# Mutating a nanobody against a DUF3037 protein

The target was a DUF3037 domain-containing protein from Glaesserella parasuis.

Target sequence: MNEGLLYSFIRYRPYIETEEFANVGILICNPDKKELKYRLVEANNERVNHFFNKQKNFNIIRDVLNNELDYITHQSFDLKDNDEMIRFFYNYTDRKEGVIQYSSPRILVSDNSEMELDRLFSSYI

Starting nanobody, numbered sequentially along the chain: QVQLVESGGGLVQAGASLRLSCAASGSGAGSGNAVMGWYRQAPGKQRELVAAIELVDGTTNYADSVKGRFTISRDRAKNMVYLQMNSLKPEDTAVYYCNFLAFTRGKLYNSWGQGTQVTVSS

The predicted pose of the binder on its target:
């Protein structure tokens, strides 16, 4: 069954003044199933280390982020309809948490959110 | 509300081509964060995705059964989406529906056209 999905890029932006960032992951939402899935770059990611001169705090920040995303994506969402899940996703991705930011949500249509997560990660991360 | 009008259906022989058009109008039709697509439904079957295009960047998605034969495209200025159907087979016989899907903060917008019949004779 093909369904509308929302997705957002997860961005690491260690230097506010320069506005430089790297995409480090994907967060994807299926409002019909009230489901979230994510994928992050691994610790000690070569691209992030090279781009930010081996920014020493990235691994710590990545681990904290991974724990938060693991927690929220395994939550059982007791929401009454798809619109509440959509509102949750927009509110969640509108948050600014220090050096982690999310892109504005985009929409796609698919019957396989896990496949789309992998495709988006390979294409943009 | 977005209104969708399909055109271009008809009766053709196997191997022929058809081009379907979908005109979007109304409040929200110019949204850049939407997906437009073509679905089809044959008698006694469920509606299935044929092709979709993400309006934000033009990314396309096709059902396996039509890859290499069908092409979805758009004219952003006219809010039009097209389905070029080449090498048509009897199995492509169906009513083809245009769809407009958008998520906004707090709302889902999901609009369908009335459908256009495509019949492919052997």
């Amino acid at each position: 069954m093909n369904e509308g999905l929302l997705y957002s890029f997860i961005r690491y932006r260690p230097y506010i003044e320069t506005e430089e960032f790297a995409n480090v992951g994907i967060l994807i939402c299926n409002p019909d199933k009230k489901e979230l899935k994510y994928r992050l770059v691994e610790a000690n990611n070569e691209r992030v280390n090279h781009f930010f001169n081996k920014q020493k705090n990235f691994n710590i920040i990545r681990d904290v982020l991974n724990n938060e995303l693991d927690y929220i994506t395994h939550q059982s969402f007791d929401l009454k309809d798809n619109d509440e899940m959509i509102r949750f996703f927009y509110n969640y991705t509108d948050r600014k948490e220090g050096v982690i930011q999310y892109s504005s949500p985009r929409i796609l249509v698919s019957d396989n959110s896990e496949m789309e997560l992998d495709r988006l990660f390979s294409s943009y991360i | 509300q977005v209104q969708l009008v399909e055109s271009g259906g008809g009766l053709v022989q196997a191997g022929a081509s058809l081009r379907l058009s979908c005109a979007a109008s109304g409040s929200g039709a110019g949204s850049g964060n939407a997906v437009m697509g073509w679905y089809r439904q044959a008698p006694g079957k469920q509606r299935e995705l044929v092709a979709a295009i993400e309006l934000v960047d033009g990314t396309t998605n096709y059902a396996d059964s039509v890859k290499g034969r069908f092409t979805i495209s758009r004219d952003r200025a006219k809010n039009m989406v097209y389905l070029q159907m080449n090498s048509l087979k009897p199995e492509d016989t169906a009513v083809y529906y245009c769809n407009f899907l958008a998520f906004t903060r707090g709302k889902l917008y999901n609009s369908w056209g009335q459908g256009t019949q495509v019949t492919v004779s052997s």

Every structure and binding outcome here was predicted rather than measured.

1. The first mutant was V35M/L108W. The binder's V35, in CDR1, lay against target strand residues I107 and V109, while its L108, in CDR3, grazed target helix residues D83 and I86. Predicted affinity fell sharply from that of the starting design. No reliable complex emerged, so crowding by the larger side chains was only a guess.

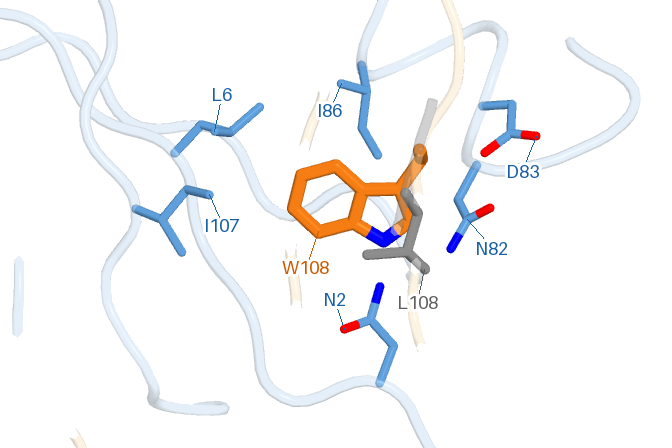
L108W is shown with the old side chain in gray, the new one in orange, and target residues including N82, D83 and I86 in blue. In every panel, a dashed line is a polar contact in that particular model; some don't hold up in repeat predictions, and the text doesn't count them.

2. Next came V35I/D57P, changing the same valine and a CDR2 aspartate that formed a salt bridge with target R106. The calculation strongly disfavored the pair and could not place the binder with confidence. Position 35 may have had little spare room, or proline may have distorted CDR2.

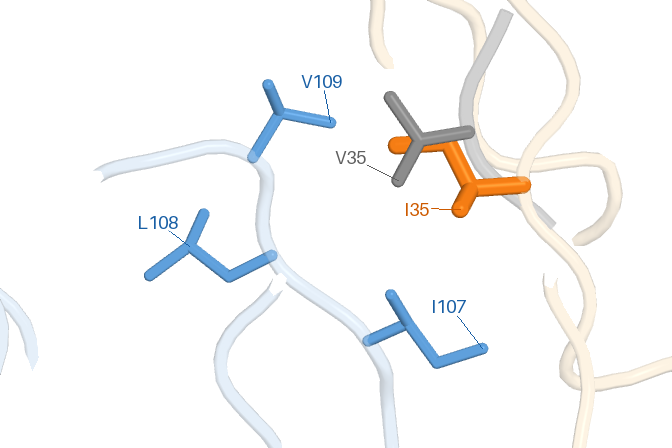
V35I is shown beside target I107, L108 and V109.

3. In N33V/G106A, the original CDR1 asparagine hydrogen-bonded to the backbone of target P105, and the CDR3 glycine brushed target D83 and R87. The modelled interaction became much stronger, making this the best design so far. V33 rested on target P105, R106 and I107, and A106 made a backbone hydrogen bond to target R87. The binder's Y39 and N99 gained hydrogen bonds to target N2, while its L49 and E54 lost contacts. Better nonpolar packing and a less flexible CDR3 could both have contributed.

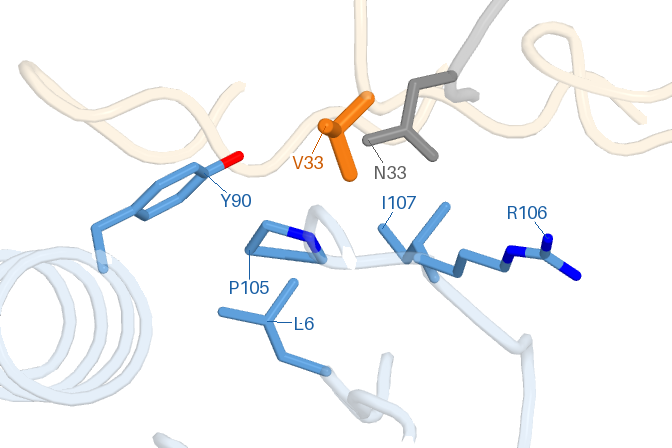
N33V is shown near target P105, R106 and I107.

4. D57Y/L101Q replaced the aspartate paired with target R106 and a CDR3 leucine lying against target I107. Computed binding went down. Y57 packed against the arginine without a salt bridge, and Q101 hydrogen-bonded to the backbone of target G4. Putting a polar amide beside a hydrophobic patch may have been costly, though its effect was not isolated.

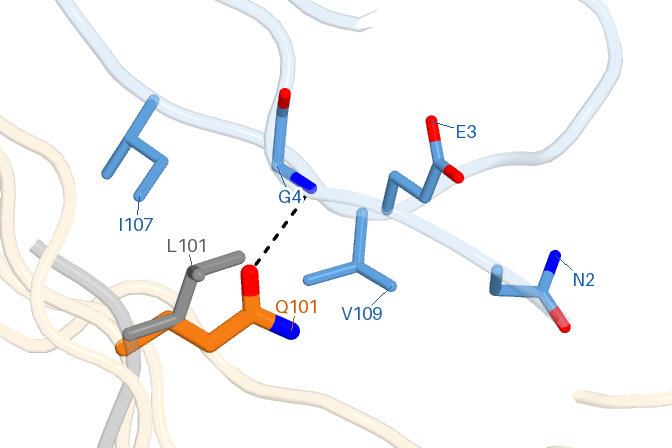
L101Q is shown with target G4, I107 and V109.

5. L108Y/N110K altered CDR3, where L108 touched target I86 and made a backbone hydrogen bond to target D83, and N110 hydrogen-bonded to target N2. Predicted affinity stayed about level, and neither mutation was kept. Both new residues reached target D32, Y108 by a hydrogen bond and K110 by a salt bridge. Lost packing against target P105 and I107 may have offset these gains.

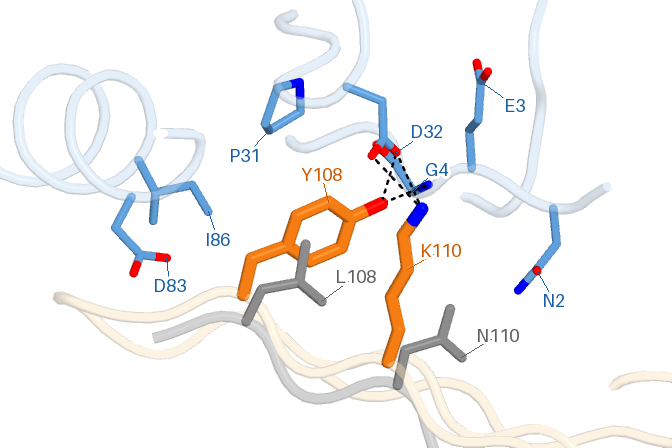
L108Y/N110K is shown with target N2, D32, D83 and I86.

6. V33N/R105G restored asparagine where valine covered target P105, R106 and I107, and removed a CDR3 arginine that lay on target Y90 and paired with target D94. By the model, this mutant was far less likely to bind. With no dependable structure, the effects of the two mutations could not be told apart.

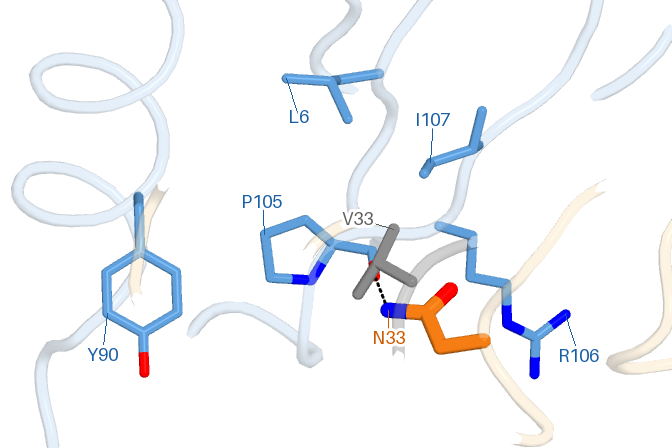
V33N is shown beside target Y90, P105, R106 and I107.

7. D57Y/L108Y changed the salt-bridge partner of target R106 and the leucine beside target D83 and I86. Predicted affinity rose, and this became the best design so far. Y57 lay against target R106, while Y108 kept the leucine's contacts and added target N82. Broader aromatic packing was a plausible reason, although neither tyrosine had brought a gain in its earlier pairing.

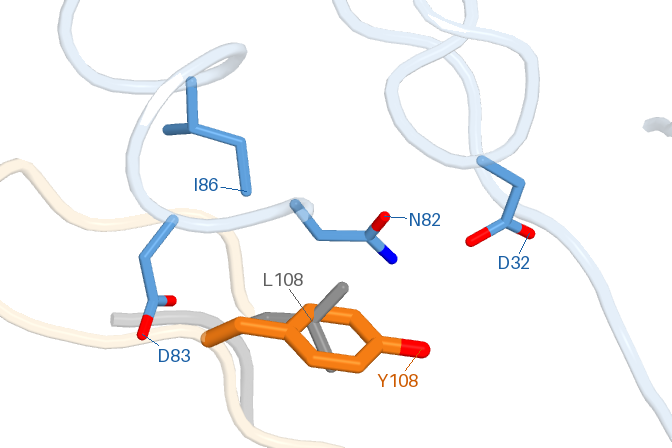
L108Y is shown near target N82, D83 and I86.

8. E54L/F103H combined a change at a CDR2 glutamate skimming target I107 with one at a CDR3 phenylalanine nestled among target G4, L5, L6, P31, I86 and I107. Computed binding dropped steeply, and the binder's placement was uncertain. The smaller, more polar histidine probably suited that hydrophobic pocket poorly, though E54L may also have mattered.

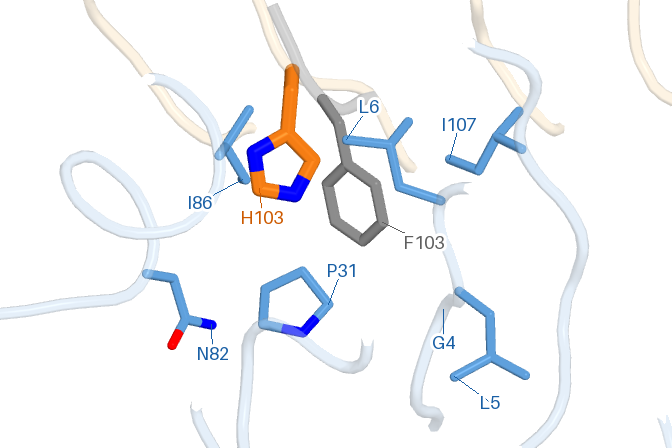
F103H, laid onto the earlier design's pose, is shown among target L6, P31, I86 and I107.

9. L101Q/R105G replaced the leucine on target I107 and the arginine engaging target Y90, N91 and D94. The modelled interaction weakened greatly. Q101 again bonded to the backbone of target G4, but G105 held no stable contact. The fall exceeded that of the earlier L101Q mutant, suggesting that the arginine's hold on the helix mattered.

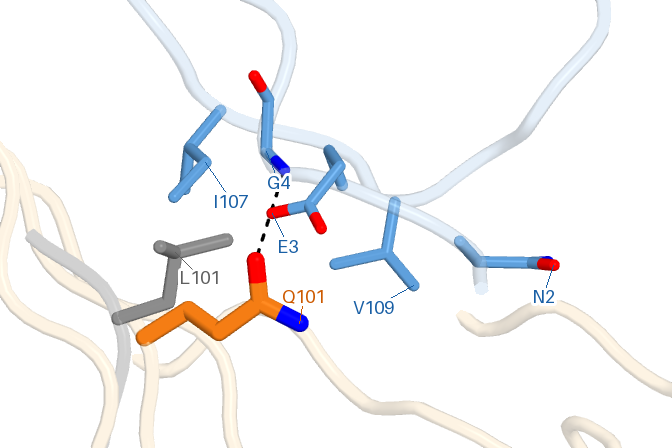
L101Q is shown near target N2, G4 and I107.

10. In V33L/R105Y, the valine had touched target R106 and I107, and the arginine target Y90, N91 and D94. The calculation disfavored this mutant. L33 added target P105, and Y105 contacted target R87, Y90 and N91. Tyrosine could not supply the salt bridge to target D94, which may explain the decline.

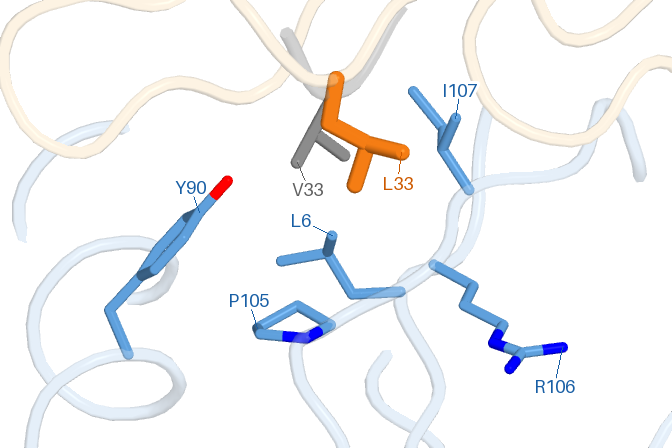
V33L is shown with target P105, R106 and I107.

11. Y57D/Y108F exchanged the tyrosine on target R106 and the one beside target N82, D83 and I86. Predicted affinity fell. D57 only grazed the arginine, without recovering the salt bridge, and F108 no longer packed against target N82. Either loss could have been responsible.

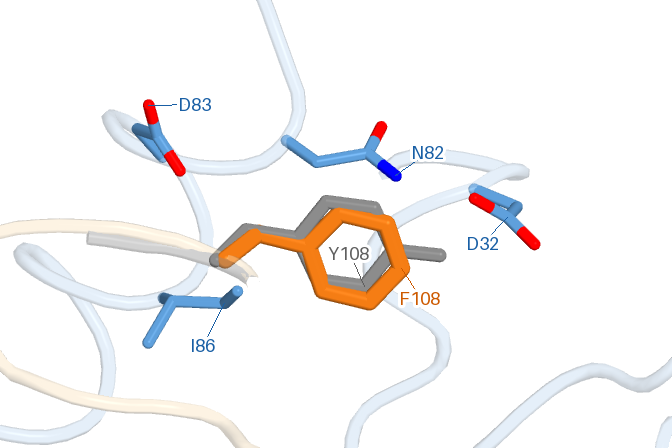
Y108F is shown beside target N82, D83 and I86.

12. F103T/K107L changed the phenylalanine in the target's pocket and a CDR3 lysine that scarcely reached target D83. Computed binding went far down. T103 hydrogen-bonded to target Y90 but packed only against target I86, and L107 found no lasting partner. A largely emptied pocket was the likeliest cause.

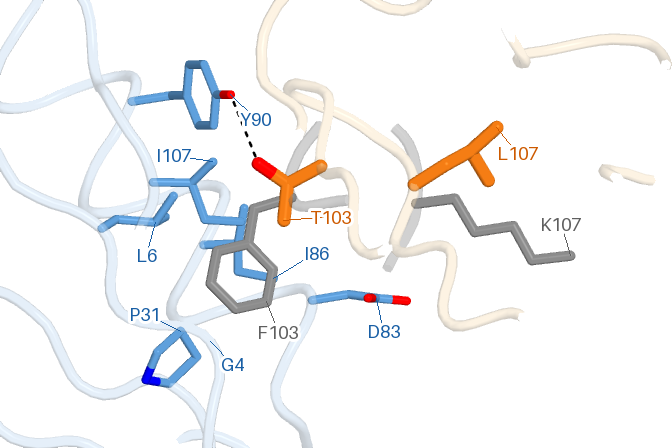
F103T/K107L is shown with target L6, D83, I86 and Y90.

13. A52P/R105S replaced a CDR2 alanine lightly touching target V109 and the arginine on target Y90, N91 and D94. The model rated binding much less likely. S105 retained contact with target Y90 but lost the hydrogen bond and salt bridge. That loss probably hurt, although proline might also have strained CDR2.

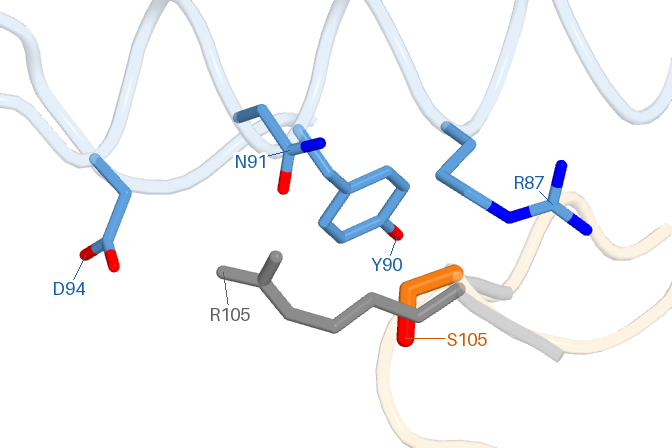
R105S is shown near target R87, Y90, N91 and D94.

14. A102I/F103Y altered neighboring CDR3 residues, an alanine just reaching target I107 and the pocket phenylalanine. The modelled interaction strengthened, and both mutations passed into the best design so far. Y103 preserved most of the ring's packing and added a hydrogen bond to the backbone of target G4, plausibly through its hydroxyl. The binder's V33, N61 and A106 also gained hydrogen bonds. I102 had no consistent target contact, so any contribution was probably indirect.

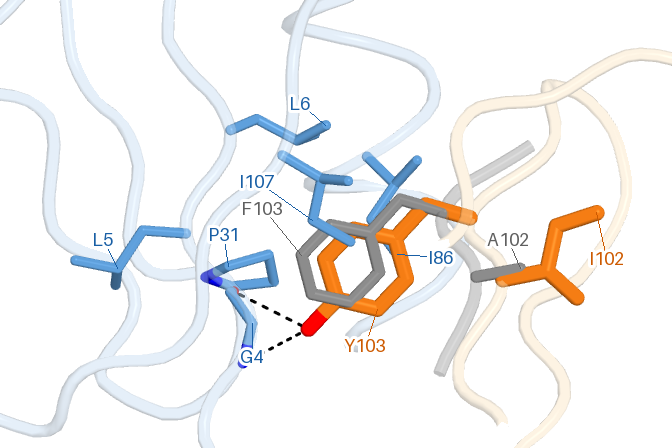
A102I/F103Y is shown among target G4, L6, P31, I86 and I107.

15. T59D/N110K changed a CDR2 threonine without a regular target partner and the asparagine bonded to target N2. Computed binding hardly moved, and the mutant was set aside. D59 brushed target Y7, R106 and Y124, while K110 made no stable contact. The binder's Y39 and N99 also lost their hydrogen bonds to target N2, suggesting that these were dispensable or offset by new packing from its L49 and A52.

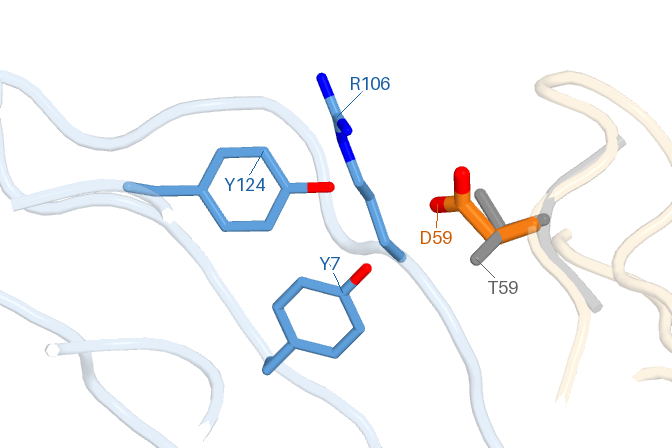
T59D is shown with target Y7, R106 and Y124.

16. Y103F/R105G altered the tyrosine bonded to target G4 and the arginine spanning target R87, Y90, N91 and D94. Predicted affinity plunged, and no trustworthy complex was obtained. Since phenylalanine had served in earlier designs, removal of the arginine seemed the larger problem.

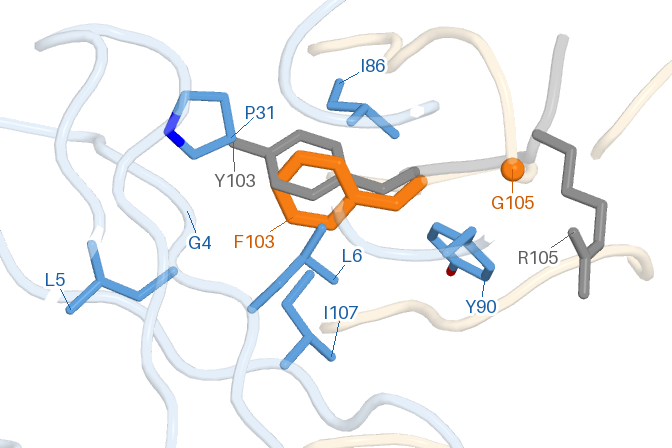
Y103F/R105G is shown near target G4, I86, Y90 and I107.

17. A34K/Y103F changed a CDR1 alanine in slight contact with target I107, along with the tyrosine bonded to target G4. The pair was heavily disfavored by the calculation. F103 stayed in the pocket without that hydrogen bond, K34 only skimmed target I107, and the binder's Y39 and N99 let go of target N2. These contacts did not readily explain so large a fall.

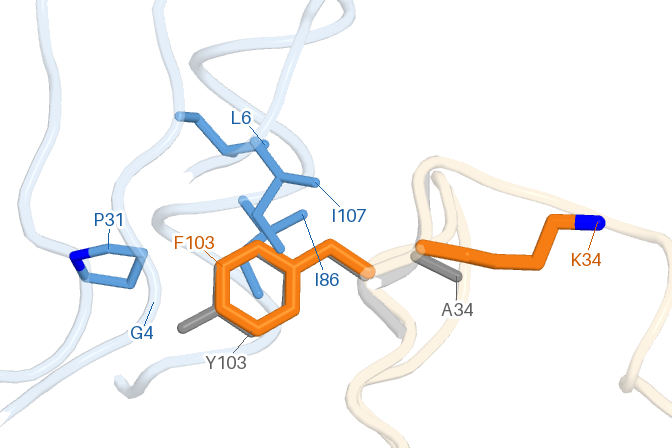
A34K/Y103F is shown with target G4, L6, P31, I86 and I107.

The best design overall was mutant 14, carrying N33V/D57Y/A102I/F103Y/G106A/L108Y. Its interface was modelled with confidence, and its predicted affinity was far above that of the starting nanobody.

Final sequence: QVQLVESGGGLVQAGASLRLSCAASGSGAGSGVAVMGWYRQAPGKQRELVAAIELVYGTTNYADSVKGRFTISRDRAKNMVYLQMNSLKPEDTAVYYCNFLIYTRAKYYNSWGQGTQVTVSS

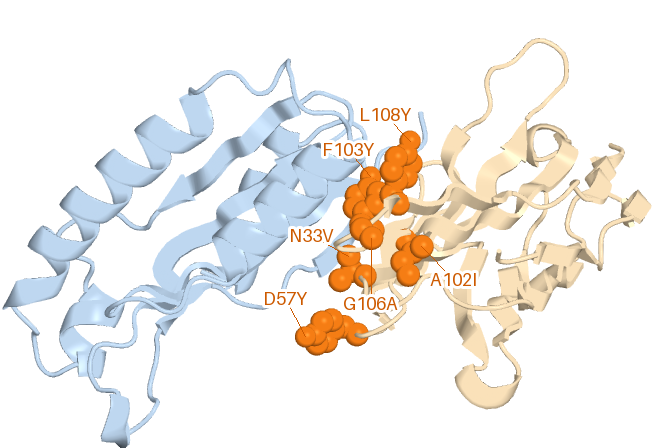
The final complex is shown with the target in pale blue, the binder in pale orange, and side chains that differ from the start as orange spheres.

For this target, the predictions favored two anchors in the binder's CDR3. One was a large aromatic ring at 103, filling the pocket formed by target L6, P31, I86 and I107, with tyrosine also bonding to the backbone of target G4. The other was arginine at 105, lying on target Y90 and engaging target N91 and D94.

Around these, they favored nonpolar side chains on the target strand from R106 to V109, supplied by the binder's V33, V35 and L101. The best design also placed tyrosine at binder position 57 against target R106, tyrosine at 108 against target N82 and I86, and alanine at 106 beside target R87.

The calculation disfavored every mutant that replaced the binder's R105, enlarged its V35, put histidine or threonine at 103 or glutamine at 101, or introduced proline into CDR2. Added charges at binder positions 59 and 110 brought no predicted gain. Because mutations always came in pairs, each preference at a single position remained an inference.